# A minibinder interface on *Thermotoga maritima* dephospho-CoA kinase

The binder covered a surface of helices and loops on *Thermotoga maritima* dephospho-CoA kinase, where exposed hydrophobic side chains lay among charged ones.

Target sequence: MVIGVTGKIGTGKSTVCEILKNKYGAHVVNVDRIGHEVLEEVKEKLVELFGGSVLEDGKVNRKKLAGIVFESRENLKKLELLVHPLMKKRVQEIINKTSGLIVIEAALLKRMGLDQLCDHVITVVASRETILKRNREADRRLKFQEDIVPQGIVVANNSTLEDLEKKVEEVMKLVWEKRE

Starting binder, 76 residues: SEDDREAIPQQIYFKLAEYFDEELAEAFMEFLREEFLPDNPDATQSEVFEAAKNVKEEDAKDLMKKFVAFLEAKDQ

Each step applied one or more substitutions to the current lead, the best design up to that point. All structures and effects on binding were computed, and are at best reasonable estimates rather than measurements.

## Helix 1 and neighbouring contacts

The first step was Y19F+D21G. Binder Y19 lay against target L79, E80, V83 and H84, while binder D21 touched target D32, hydrogen-bonded to H36 and formed a salt bridge with R62. The main finding was that the pair left the predicted interaction essentially alone, and the lead stood. F19 kept the same neighbours, whereas G21 lost both polar bonds, which suggested that they were dispensable in this combination.

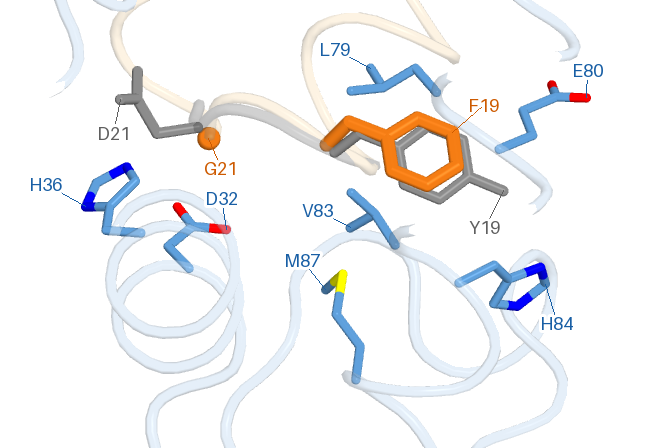
Y19F+D21G near target D32, H36, L79, E80, V83 and H84, with old side chains gray, new ones orange and target residues blue. Here and below, any dashes link polar atoms that lie close in one sampled model; the description keeps to bonds found in a majority of the models.

In F14W+A17V+P41E, binder F14 and A17 had both touched target L108, F14 also reached R111, and binder P41 had no lasting partner. With these substitutions included, the binder was expected to track the current lead closely, and they were set aside. W14 and V17 kept the same partners and E41 found none, so the added bulk apparently offered little.

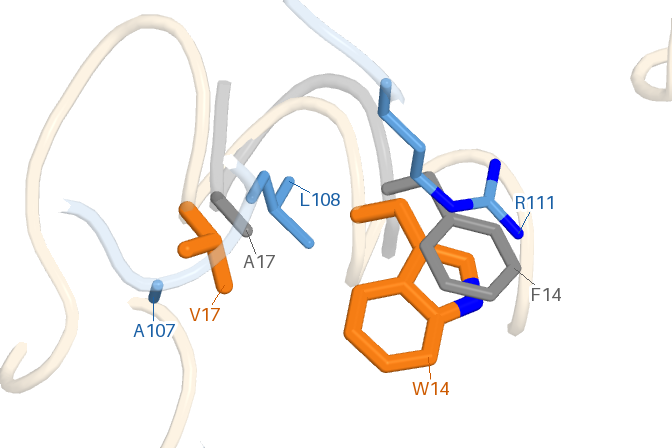
F14W+A17V beside target A107, L108 and R111.

D21S changed only the loop aspartate that bonded to target H36 and R62. The modelled complex suggested that it loosened binding. Serine only grazed target D32 and R62. Since glycine had also given up those bonds, their loss was an incomplete explanation; glycine may have suited the turn better, or Y19F may have compensated.

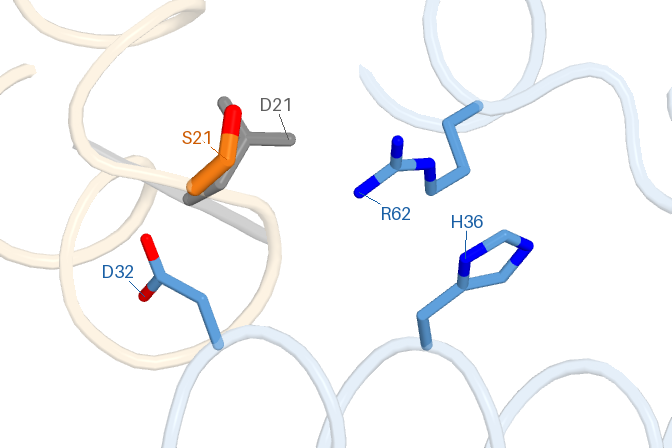
D21S beside target D32, H36 and R62.

R33F replaced a helix 2 arginine that only brushed target R140. Applied to the current lead, it was predicted to disfavor binding. The ring rested on target R140 and F144, while the binder lost bonds to target R73 and H36 elsewhere. The local contacts did not explain the decline.

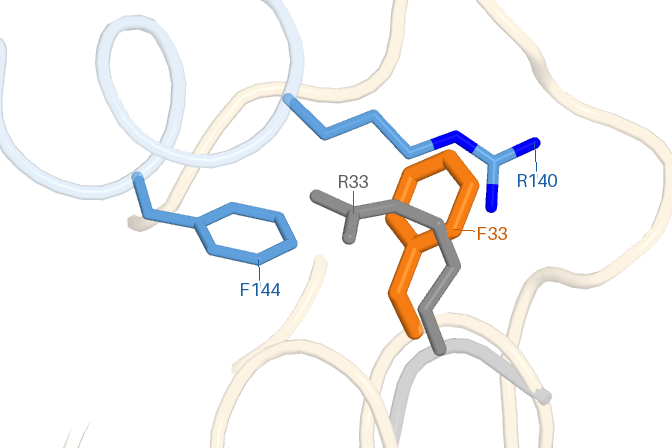
R33F with target R140 and F144.

L16M altered a helix 1 residue resting on target F70. The notable result was a stronger predicted interaction, and this variant became the current lead. M16 still met F70, and binder A60 and M64 gained contact with target E71. The flexible, unbranched methionine may have fitted the ring better and let helix 4 settle alongside.

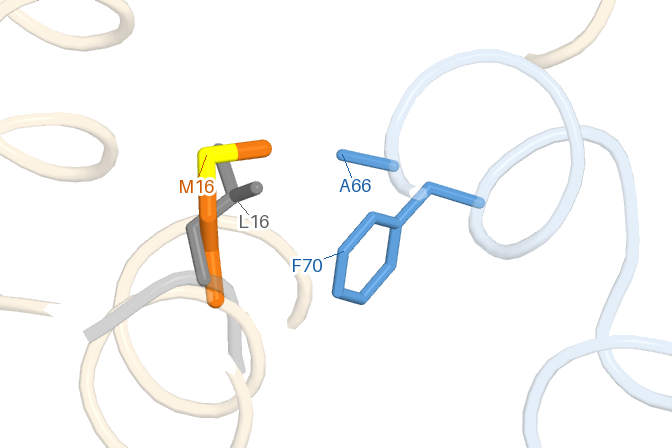
L16M with target A66 and F70.

## Helices 2 and 3 and the surroundings of target F144

D21G+E26L+E72D combined the loop substitution, facing target D32, H36 and R62, with two helical ones. Binder E26 had touched target I9 and R141 and hydrogen-bonded to Q145; binder E72 had no regular partner. With all three included, the binder was expected to outbind the current lead slightly, and they were carried forward. L26 lay against target I9, R141, F144 and Q145, G21 skimmed target D32, and D72 remained free. Added hydrophobic contact was one possible cause, but no substitution could be credited alone.

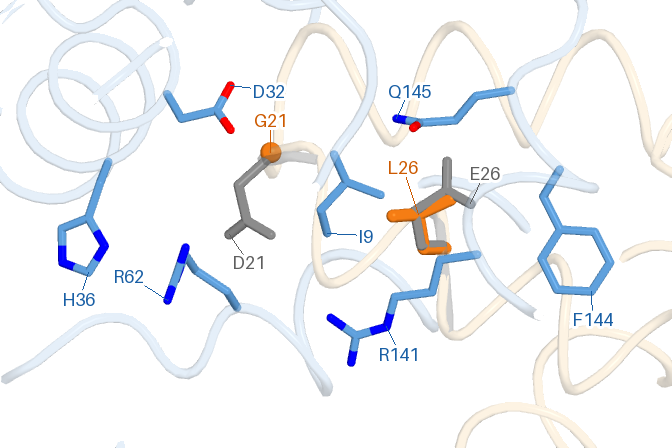
D21G+E26L with target I9, D32, H36, R62, R141, F144 and Q145.

E22M+Q45L replaced two polar residues. Binder E22 paired with target K13 and bonded to Q145, but sat near the like-charged D32; binder Q45 hydrogen-bonded along target K143 to D147. The modelled complex suggested no real change in binding, and the lead stayed. M22 reached target A107 and L108, and L45 kept backbone bonds to target K143 and E146. Nonpolar contact may have offset the lost side-chain bonds.

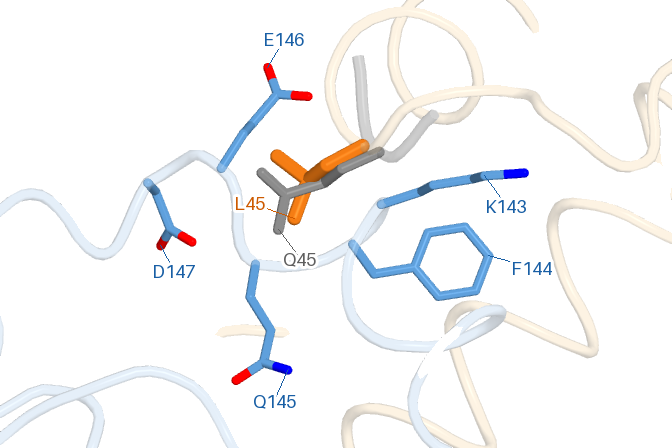
Q45L along target K143 to D147.

R33L revisited the binder arginine, now in marginal contact with target F144. Applied to the current lead, it was computed to be binding-neutral and was not kept. Leucine settled against F144, but binder Q45 lost its backbone bond to target K143, possibly cancelling any benefit.

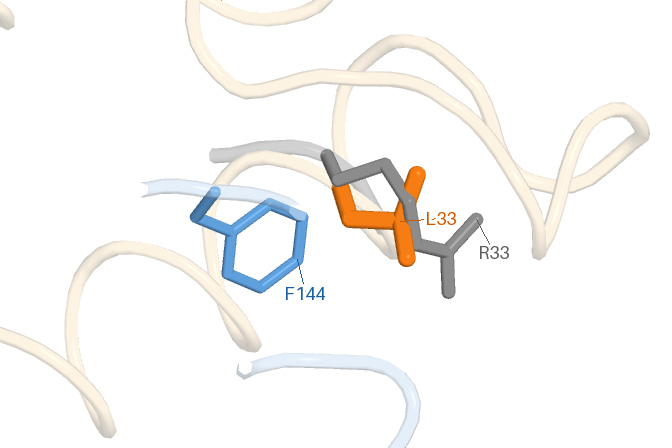
R33L beside target F144.

E22L+Q45V+A60V changed the binder's partners for target K13 and the K143 to D147 stretch, along with an alanine touching target E71. The essential point was that the set weakened the predicted interaction. L22 met target I9, V60 stayed on E71, and V45 retained only its contact with target F144. Unlike leucine at 45, the β-branched valine lacked the backbone bonds, a plausible cause that this step did not isolate.

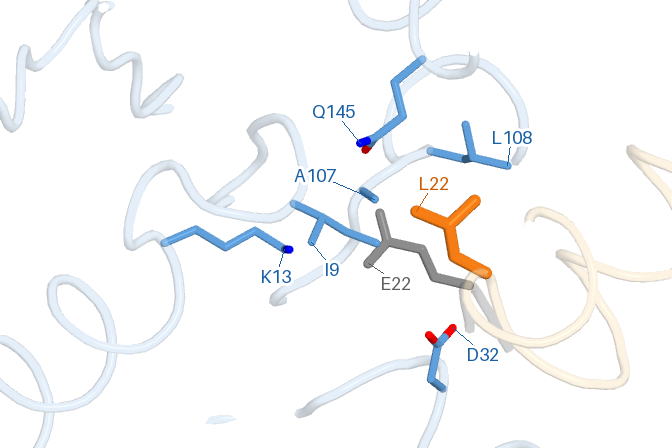
E22L among target I9, K13, D32, A107, L108 and Q145.

## The charged rim and adjoining hydrophobic contacts

In E18L+D42E+Q45E, binder E18 had bonded to target H84 and touched M112, binder D42 paired with target K143, and Q45 held the adjoining target loop. With these included, predicted binding stayed close to that of the current lead, which was retained. L18 contacted target H84, L108 and M112, E42 disengaged, and E45 paired with target K8 in a shifted pose. One set of contacts seemed to have been traded for another.

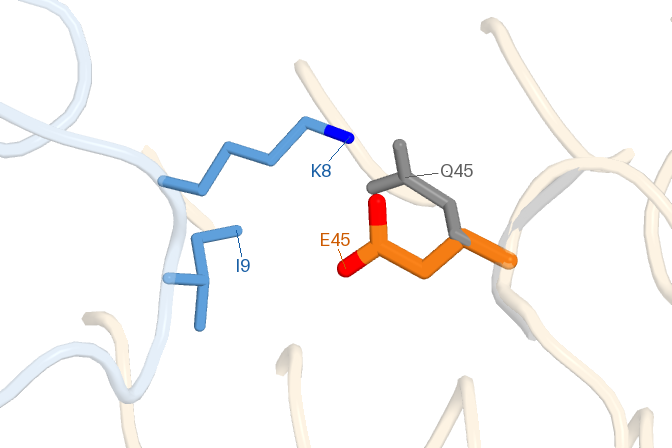
Q45E near target K8 and I9, with the old binder laid onto the new pose.

M29L+E57D altered a methionine lying on target F144 and a helix 4 glutamate at the fringe of target E71 and R73. The modelled complex suggested that the pair probably loosened binding. L29 still touched F144, and D57 formed a salt bridge with R73. Binder Q45 lost a hydrogen bond to the F144 backbone, but the contacts gave no clear explanation.

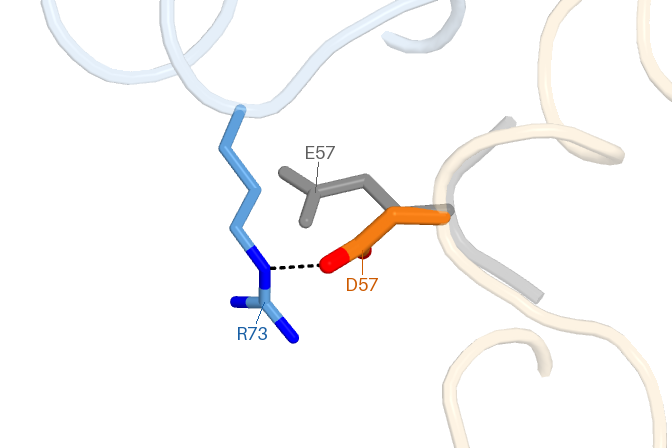
E57D beside target R73.

In E6M+Y19L, binder E6 had paired with target R111, while Y19 lay among target L79, V83 and M87 and hydrogen-bonded to E80 and H84. Applied to the current lead, the pair was neutral for predicted binding and was not adopted. M6 scarcely reached R111; L19 lost M87 and both hydrogen bonds but kept its other contacts. Hydrophobic filling at 19 seemed to matter more than the hydroxyl.

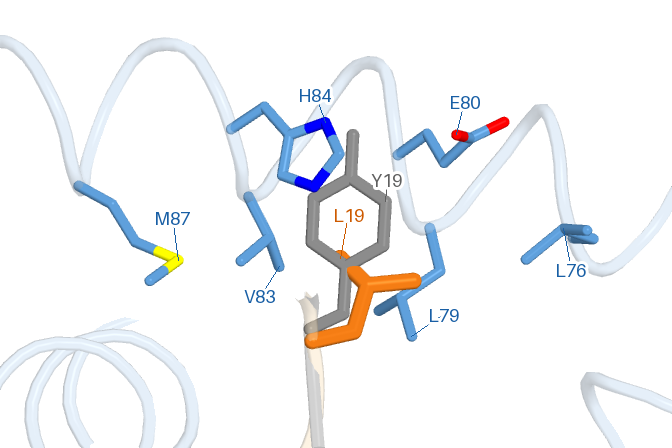
Y19L among target L76, L79, E80, V83, H84 and M87.

## The binding faces of helices 1 and 2

L26E restored the original glutamate where leucine touched target I9, R141, F144 and Q145. The point to note was that it left the predicted interaction much as it was, and leucine stayed. E26 made only glancing contact with I9, so leucine's packing was unlikely to explain the earlier slight gain by itself.

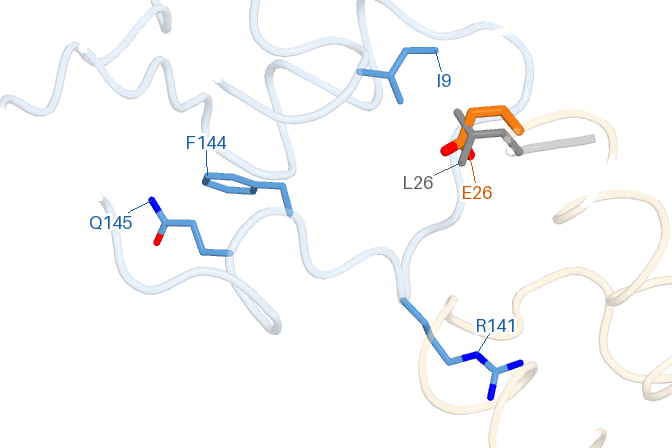
L26E with target I9, R141, F144 and Q145.

Y19F+A27D removed the hydroxyl bonded to target E80 and H84 and replaced a helix 2 alanine with no persistent contact. With both included, the binder was expected to bind slightly better than the current lead, which it replaced. F19 kept the ring's packing, and D27 formed a salt bridge with target R141. That charge pair was a plausible contributor, although A27D was never tested alone.

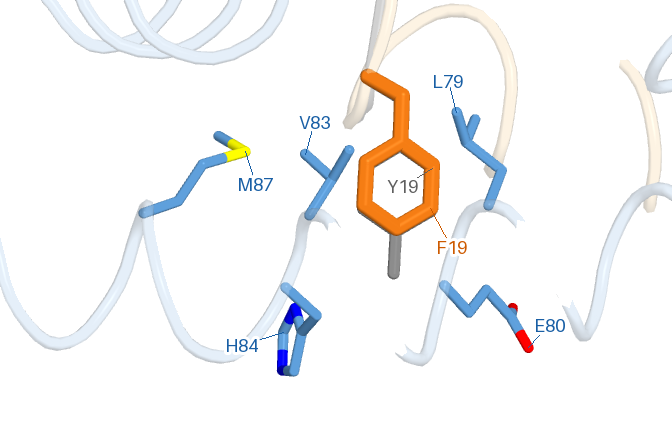
Y19F among target L79, E80, V83, H84 and M87.

In F14Y+E22M+M29L, binder F14 had rested on target L108, R111 and D147, E22 paired with target K13, and M29 touched target F144. The modelled complex suggested essentially unchanged binding, and the lead held. Y14 added a hydrogen bond to D147, M22 exchanged its salt bridge for contact with target I9, A107 and L108, and L29 stayed on F144. Gains and losses may have balanced.

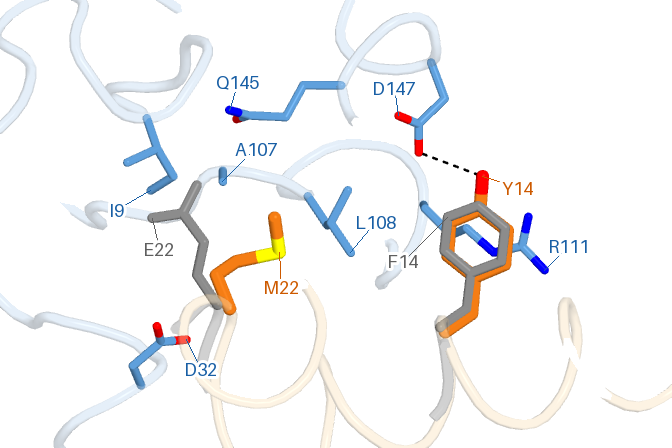
F14Y+E22M with target I9, D32, A107, L108, R111 and D147.

F14Y alone added a hydroxyl to the ring lying on target L108, R111 and D147. Applied to the current lead, it was predicted to be binding-neutral and was not retained. The hydrogen bond to D147 formed again, but perhaps only repaid the cost of displacing water.

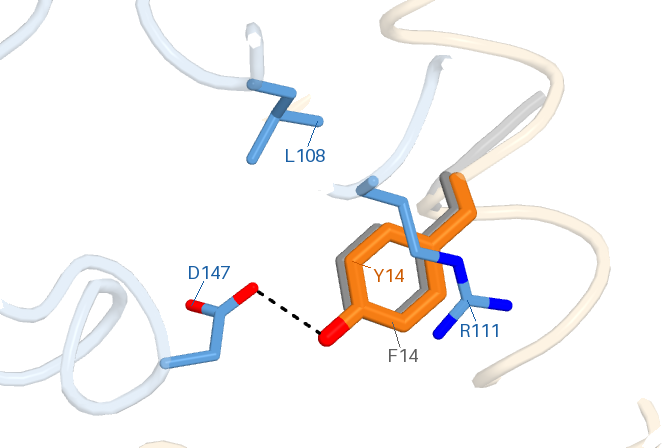
F14Y with target L108, R111 and D147.

## The interface as a whole

The best design carried L16M+Y19F+D21G+E26L+A27D+E72D. It was predicted to bind far better than the start, with a confidently modelled interface.

Final binder sequence: SEDDREAIPQQIYFKMAEFFGEELALDFMEFLREEFLPDNPDATQSEVFEAAKNVKEEDAKDLMKKFVAFLDAKDQ

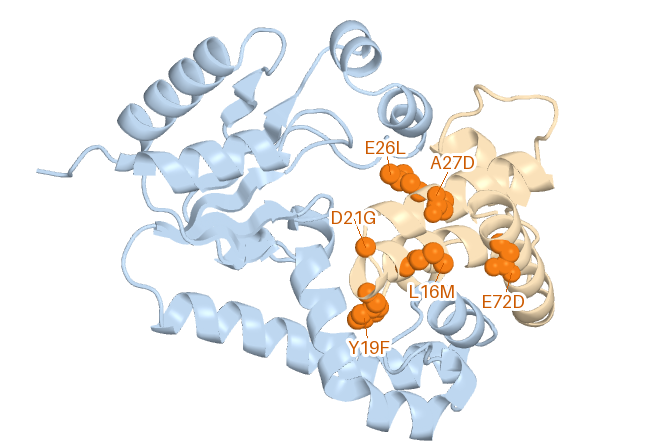
The final complex, with the target pale blue, the binder pale orange and side chains that differ from the start as orange spheres.

The predictions favored a hydrophobic face on binder helix 1. I12, M16 and F20 gathered around target F70, and methionine at 16 was the only substitution shown to help alone. Position 19 accepted tyrosine, phenylalanine or leucine against target L79 and V83, and each aromatic tried at 14 suited target L108. Binder L26 and M29 extended the nonpolar contact to target I9 and F144, although glutamate served about equally at 26.

Around this core, the favored design set acids against the target's basic residues: binder E22 against K13, E23, D27 and E30 against R141, and D42 against K143. Binder Q45 hydrogen-bonded along target K143 to D147, and glycine was accommodated at binder position 21. The predictions argued against serine at 21, phenylalanine at 33, the combination E22L+Q45V+A60V and probably M29L+E57D. They favored a close fit around target F70 with complementary charge at the rim, while extra bulk or an added hydrogen bond brought no reliable gain.